# Reshaping a minibinder against a type II haloacid dehalogenase

This site on a type II haloacid dehalogenase mixes small hydrophobic patches with charged side chains and exposed loop backbone. A binder has to cover the greasy surfaces while offering partners to any polar groups it cuts off from water.

Target sequence: MTEPLPYDLITFDCFGTLIDWESGIRAVVEKLAAAHKVQADAGALVERYIRIELAVEQSGYKSYRAVQALSLRLLFEELGVRLSSREADSLSAALPRWKPFPECARVLKALKRAGYRLAVLSNADTAPLKKSLSRLGVAFDHLVPAQQVRSYKPRTRHWKKVLSQARVQKSRALHVASSMIHDIIPAKTLGLPCAWVCRNGGKALSGTRPNHVLCDLSPLLTLLVPPRKRRGVSGSHRR

Starting minibinder, 72 residues: MKILELFKKYLSDSRLSPYARKNILKFFKVFQELIEEFRKNGNYDPEYIKELEKEFEKNAKLMGKVFKRLKK

Backbone model:
Amino acid sequence: MTEPLPYDLITFDCFGTLIDWESGIRAVVEKLAAAHKVQADAGALVERYIRIELAVEQSGYKSYRAVQALSLRLLFEELGVRLSSREADSLSAALPRWKPFPECARVLKALKRAGYRLAVLSNADTAPLKKSLSRLGVAFDHLVPAQQVRSYKPRTRHWKKVLSQARVQKSRALHVASSMIHDIIPAKTLGLPCAWVCRNGGKALSGTRPNHVLCDLSPLLTLLVPPRKRRGVSGSHRR
Amino acid sequence: MKILELFKKYLSDSRLSPYARKNILKFFKVFQELIEEFRKNGNYDPEYIKELEKEFEKNAKLMGKVFKRLKK
């Protein structure tokens, strides 16, 4: 008899949670800033880009490629630079090559072996998301990109869609994400269990009270995998 | 109530274009819907509502600036 799992479904945000998108954005903005001889703090540029992108996402649905291109143009206009069309597409062109965080593949494979179904809920276009996820070497049971639901988080369509697709009660799904506004707030709002992955040293908003606060995905194995399933070795006794 | 006052404050800014106003309305509606869903789930917390309103104000200021530049 296997021990019961605390959840049936684990849902993940992608960019910022599984894929290190900030390093990816940093590389692009540094290259463009250098090409235009603009002096700016790269960390400040990444932070500013992400806030502009949030605003652009809420300006009526458009593809994530279009969101990225417009957001990058708006960022560089603040610096006095007009980007070409090719330059504005630099983020969408680079996105499939952005790297997973180092522990993600191992943790996801172990969760799958333990019997969890895995899903991704992402503010991205479908085809690029699939390319990015292929770098993890694990098959996800469900994918809900923004393009599928024609909506961006923090609107709740991603969660409503995946719970229906997977036929899972919200109490049996855990949402795992690094973004407070895109993910933890809407998960809390819907009454879903959630784990906040604080990859950038921030603090949770008072009152969100995620069920778990993590520095990376590794503690999910201790939290979610019963002791017998974590070991993976039977017959450890010899002689 | 406090979110409604913030909403009225930003919508009364004569420097906002009609496009910027429309998109701030859409964003405000997202936060209203989140608050309504939160109340339905029985987790009312006035300190959380205050924190959510602070996040709304910060993002609304940025959105006003961005949306002006998207359409003139």

All structures and outcomes here are computed rather than measured, with the effect of each change judged from a predicted complex. The binder meets the target mainly through its second and third helices. Each mutant is made from, and compared with, the working design, meaning the best sequence so far.

## Leu34His/Asn59Glu

Leu34His/Asn59Glu is predicted to improve binding greatly. On binder helix 2, Leu34 rests against target Pro186 and Thr189. Histidine keeps those contacts, reaches target Ile185, and hydrogen-bonds to Thr189 and the Pro154 backbone. On helix 3, Glu59 settles against target Leu54 and Ile181, which asparagine only grazes. A polar ring seems well suited to the mixed surface, although either substitution could drive the gain. Both enter the working design.

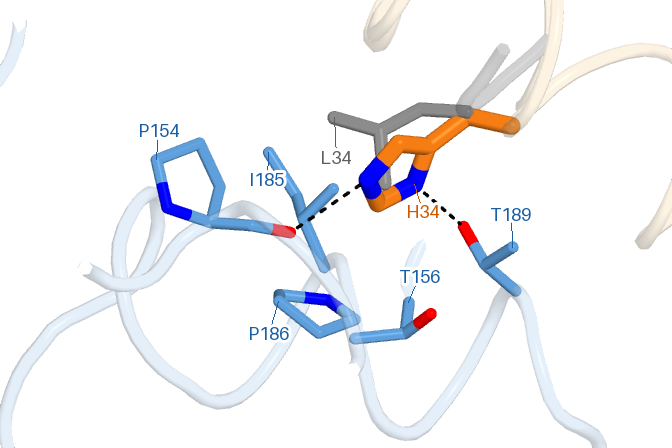
Leu34His beside target Pro154, Ile185, Pro186 and Thr189, with the old side chain gray, the new one orange and target residues blue. Here and below, any dashes link polar atoms that lie close in one sampled model; only those that persist from model to model count as bonds in the text.

## His34Met/Tyr48Ala

His34Met/Tyr48Ala is predicted to destabilize the complex severely. Methionine still touches target Ile185 and Thr189 but lacks histidine's hydrogen bonds. On helix 3, Tyr48 bonds to target Thr189 and the Ile185 backbone, whereas alanine merely contacts Gly207. Stripping polar partners from this region probably explains the loss.

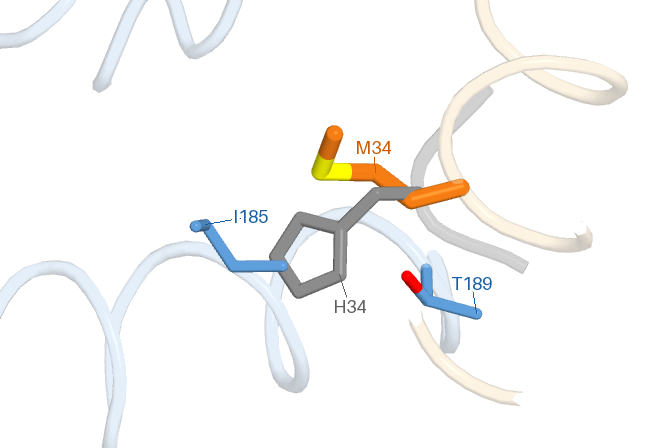
His34Met near target Ile185 and Thr189, with the old binder laid onto the new pose.

## His34Phe/Val66Tyr

The His34Phe/Val66Tyr mutant is predicted to impair binding sharply. No reliable bound arrangement emerges, so its contacts are unknown. Phenylalanine cannot make histidine's hydrogen bonds, and tyrosine may be too large for the spot where Val66, on helix 3, meets target Ala55.

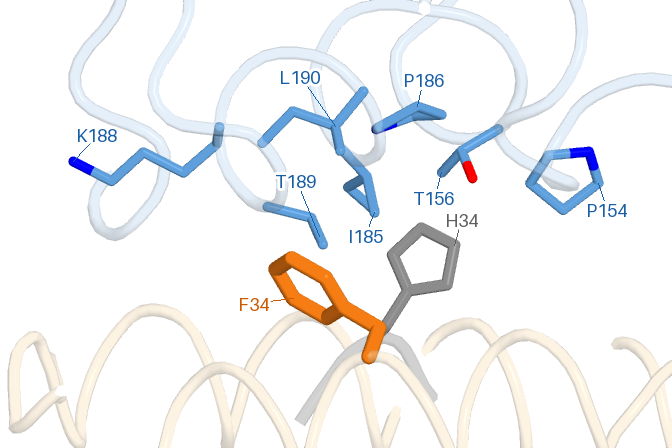
His34Phe laid onto the earlier design's pose, near target Pro154, Ile185, Pro186 and Thr189.

## Asn23Asp/Phe27Ala

Together, Asn23Asp/Phe27Ala are predicted to destabilize the complex greatly. Asn23, on helix 2, hydrogen-bonds to the backbone of target Ser59 and Gly60. Aspartate, which lacks the amide donor, finds no lasting contact. Binder Ala27 only brushes target Gln58, where phenylalanine rested, and the whole binder shifts. The costs of the two substitutions cannot be separated.

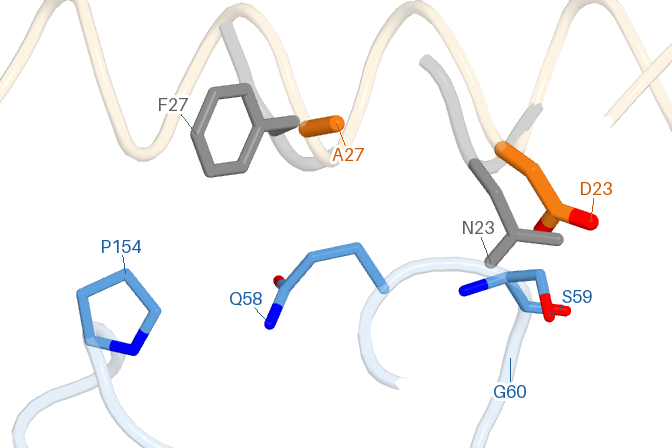
Asn23Asp/Phe27Ala with target Gln58, Ser59, Gly60 and Pro154.

## Phe27Gln/Val30Ile/His34Gln/Glu51Ala

Phe27Gln/Val30Ile/His34Gln/Glu51Ala is predicted to impair binding severely. The replaced residues touch a broad stretch of the target, including Gln58, Arg155, Thr189 and Leu205. The mutant cannot be placed with confidence, so contacts do not reveal which change matters most.

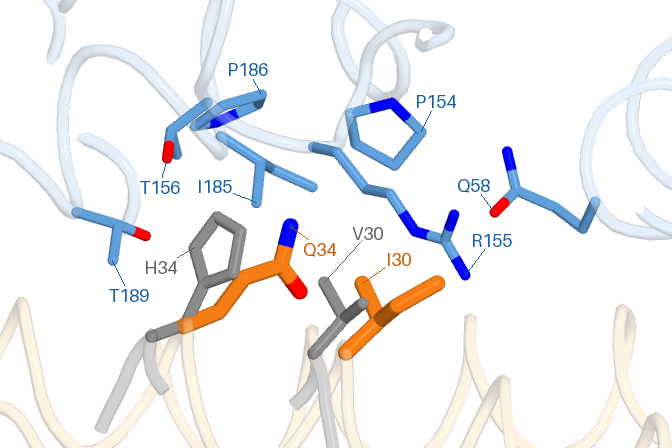
His34Gln and Val30Ile near target Pro154, Arg155 and Thr189.

## Asn41Ser/Phe67Leu

Introducing Asn41Ser/Phe67Leu is predicted to destabilize the complex markedly. Asn41, on helix 2, hydrogen-bonds to target Lys170 and the Thr189 backbone, which the shorter serine hardly reaches. On helix 3, Leu67 keeps phenylalanine's contact with target Ser59 but loses Gln58. Reduced reach at either position could be responsible.

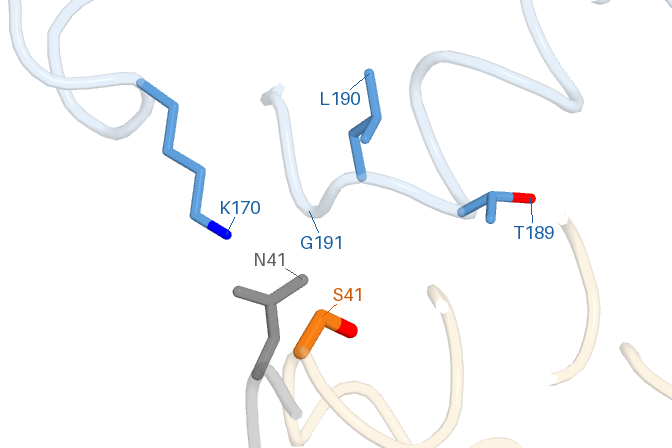
Asn41Ser with target Lys170, Thr189, Leu190 and Gly191.

## Val66Met/Leu70Met

Val66Met/Leu70Met is predicted to impair binding. Binder residue 66 trades target Ala55 for Ile52 and Leu74, while binder residue 70 stays against the target's Leu70 and Leu74. Elsewhere, hydrogen bonds to the backbone of target Ser59 and Gly60 are lost, suggesting that the longer side chains disturb how the binder sits.

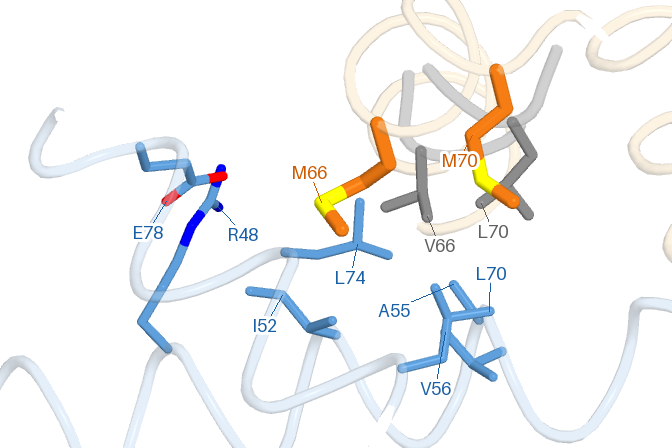
Val66Met/Leu70Met among target Ile52, Ala55, Leu70 and Leu74.

## Asn23His/Glu55Asp

The pair Asn23His/Glu55Asp is predicted to impair binding greatly. Binder His23 touches target Ser59 without reproducing asparagine's bonds to the loop backbone. On helix 3, Glu55 lies against target Ile185 and Leu205, and aspartate, a methylene shorter, nearly loses them. Even a charged residue can offer useful packing through its carbon chain.

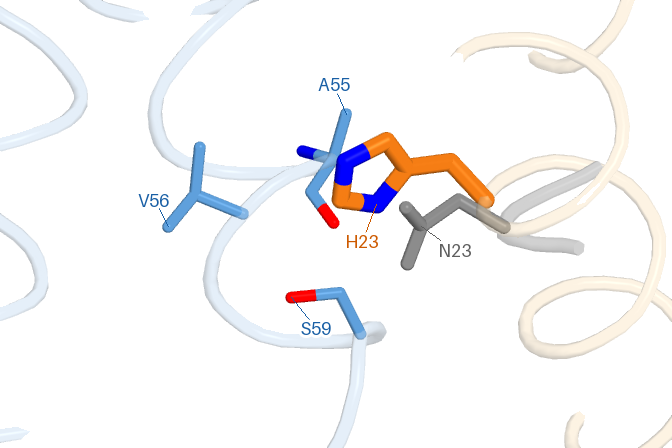
Asn23His near target Ala55, Val56 and Ser59, with the old binder laid onto the new pose.

## Phe38Leu/Asn41Ser/Glu51Arg/Phe67Tyr

Phe38Leu/Asn41Ser/Glu51Arg/Phe67Tyr is predicted to destabilize the complex severely. Binder residues 38 and 41 disengage from the target around Lys188 and Thr189, and Arg51 gives up glutamate's contacts with target Leu205 and Gly207. Binder Tyr67 gains a hydrogen bond to the target's Ala55 backbone, apparently too little to compensate.

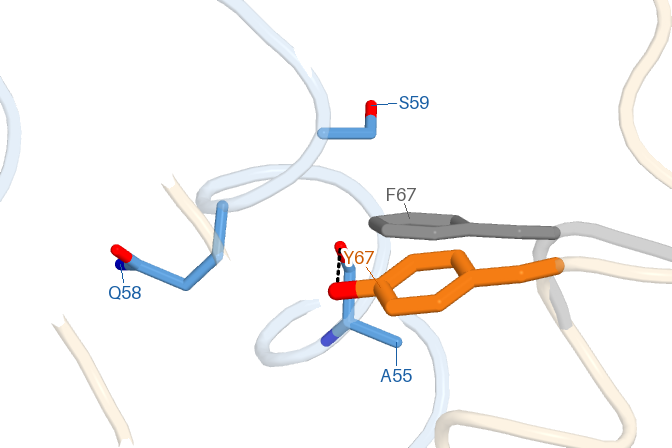
Phe67Tyr with target Ala55, Gln58 and Ser59.

## Asn41Trp/Arg69Ile

Making Asn41Trp/Arg69Ile is predicted to impair binding heavily. Tryptophan leans on target Lys170 and Leu190 but forfeits asparagine's hydrogen bonds. On helix 3, Ile69 touches target Leu74 and Glu77, while arginine's salt bridges to Glu77 and Glu78 and its bond to the Leu74 backbone vanish. The new packing seemingly fails to repay these combined losses.

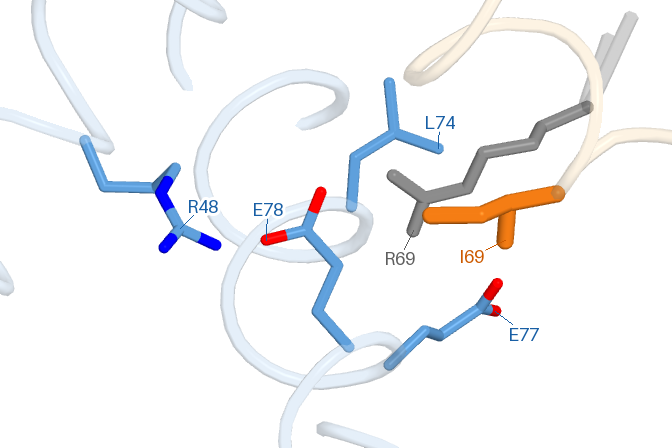
Arg69Ile with target Arg48, Leu74, Glu77 and Glu78.

## Glu37Phe/Val66Phe

Glu37Phe/Val66Phe is predicted to destabilize the complex greatly, and yields no trustworthy pose. Glu37, on helix 2, had contacted target Thr189 and Leu190. Crowding near target Ala55 by a ring at binder position 66 is plausible, but neither substitution is tested alone.

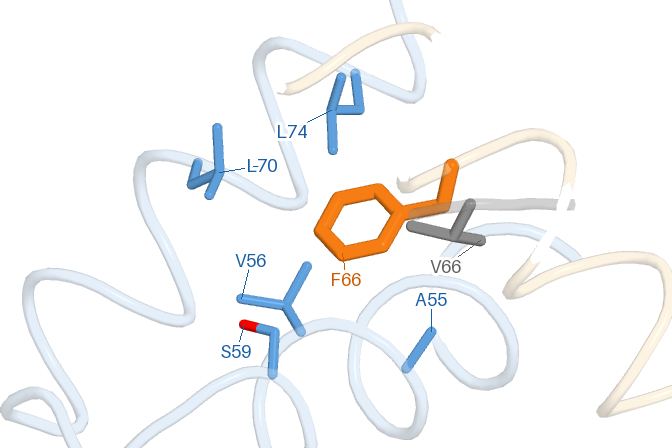
Val66Phe near target Ala55, Val56, Leu70 and Leu74.

## Phe27Ser/Tyr48His/Glu51Asp/Phe67Tyr

The combination Phe27Ser/Tyr48His/Glu51Asp/Phe67Tyr is predicted to impair binding. Binder His48 and Asp51 form hydrogen bonds with target Thr208, and Tyr67 bonds to the target's Ala55 backbone. However, Ser27 scarcely reaches target Gln58, bonds to the backbone of target Ser59 and Gly60 are lost, and binder His34 leaves target Ile185. New hydrogen bonds need not outweigh what is given up elsewhere.

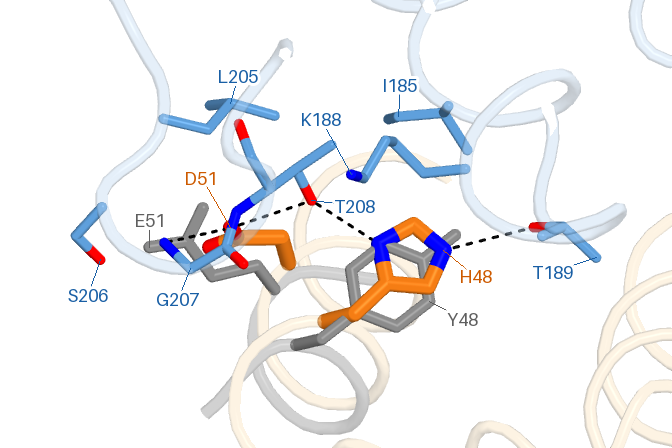
Tyr48His and Glu51Asp near target Thr189, Leu205, Gly207 and Thr208.

## Val30Thr/Glu59Pro

Val30Thr/Glu59Pro is predicted to stabilize the complex. On helix 2, threonine preserves valine's branched shape and its contact with target Arg155, while adding a hydrogen bond to that residue. Binder Pro59 keeps target Leu54 and exchanges Ile181 for Ala55. Proline often strains a helix, but its compact ring may suit this nonpolar patch. Both substitutions join the working design.

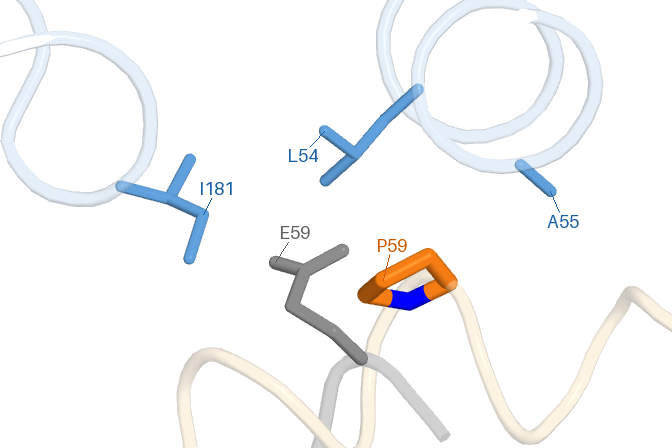
Glu59Pro with target Leu54, Ala55 and Ile181.

## Phe27Lys/Glu37Gln

On this new background, Phe27Lys/Glu37Gln is predicted to impair binding severely. The original side chains contact target Gln58 and Thr189, respectively, and the mutant has no dependable placement. Both changes make the binder more positive, which might be unwelcome near the target's basic residues, but no modelled contacts confirm this.

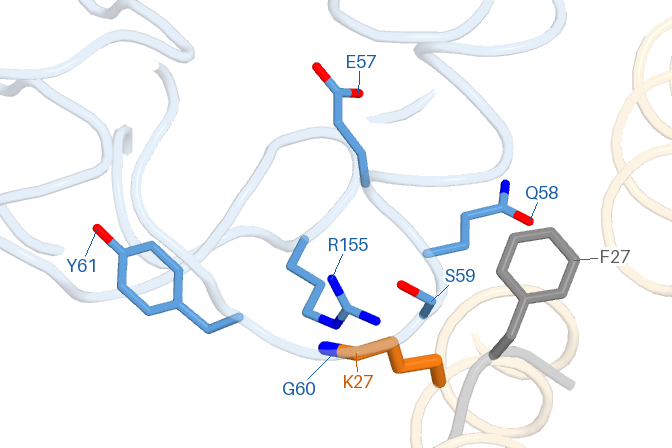
Phe27Lys near target Glu57, Gln58, Ser59 and Arg155.

## Phe27Ala/Glu37His/Asn43Glu/Arg69Tyr

Phe27Ala/Glu37His/Asn43Glu/Arg69Tyr is predicted to improve binding. Binder His37 adds a hydrogen bond to the target's Lys188 backbone. In the binder loop, where Asn43 had no stable partner, Glu43 engages target Arg209 through a salt bridge and a backbone hydrogen bond. Tyr69 surrenders arginine's salt bridge to target Glu77, but removes a positive charge beside target Arg73 and spreads across Leu70, Arg73, Leu74 and Glu77.

Binder Ala27 still touches target Gln58, now joined by binder Phe31. A ring at position 27 is therefore dispensable in this setting, despite the result with Asn23Asp/Phe27Ala. All four substitutions are kept, and none can be credited alone.

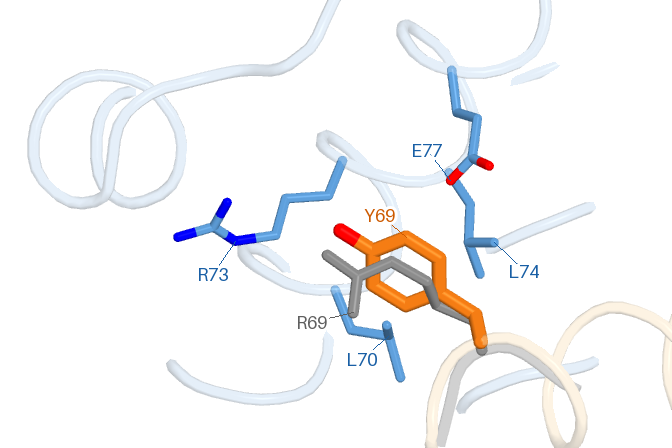
Arg69Tyr with target Leu70, Arg73, Leu74 and Glu77.

## Phe27Ala/Val30Thr/Leu34His/Glu37His/Asn43Glu/Asn59Pro/Arg69Tyr

The best design overall carries these seven substitutions, which together are predicted to improve binding greatly over the start. Its interface is modelled with confidence.

Final sequence: MKILELFKKYLSDSRLSPYARKNILKAFKTFQEHIEHFRKNGEYDPEYIKELEKEFEKPAKLMGKVFKYLKK

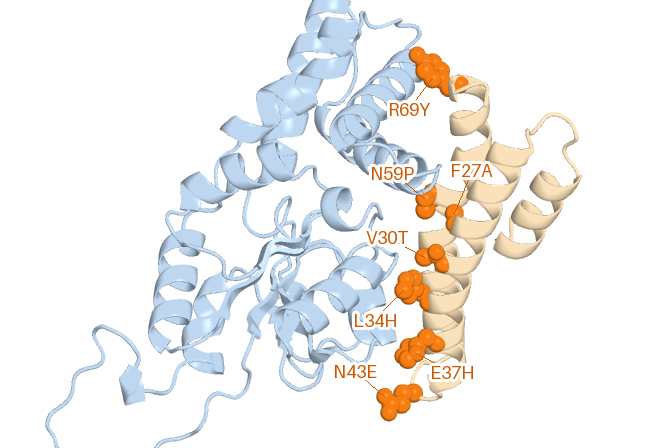
The whole final complex, with the target pale blue, the binder pale orange and side chains that differ from the start as orange spheres.

## What this target wants from a binder

Because substitutions always come in groups, these preferences are inferences. On binder helix 2, the predictions favor side chains that both pack and hydrogen-bond: Asn23 at target Ser59 and Gly60, Thr30 at Arg155, His34 between Pro154 and Thr189, and His37 at Lys188 and Thr189. Binder Phe31 and Phe38 add aromatic surface, and an acidic residue at loop position 43 complements target Arg209.

On helix 3, they favor Tyr48, Glu51 and Glu55 reaching the target loop around Leu205, with Leu52 and Phe56 covering target Ile185. Compact nonpolar residues at binder positions 59 and 66 suit target Ala55, while binder Phe67 meets target Ser59 and Tyr69 covers the surface around target Leu74.

The predictions disfavor combinations that replace binder Asn23 or His34, enlarge Val66, or shorten the side chains at positions 38, 48 and 55. Added polar contacts fare best when the binder also keeps its hold on the target's loops.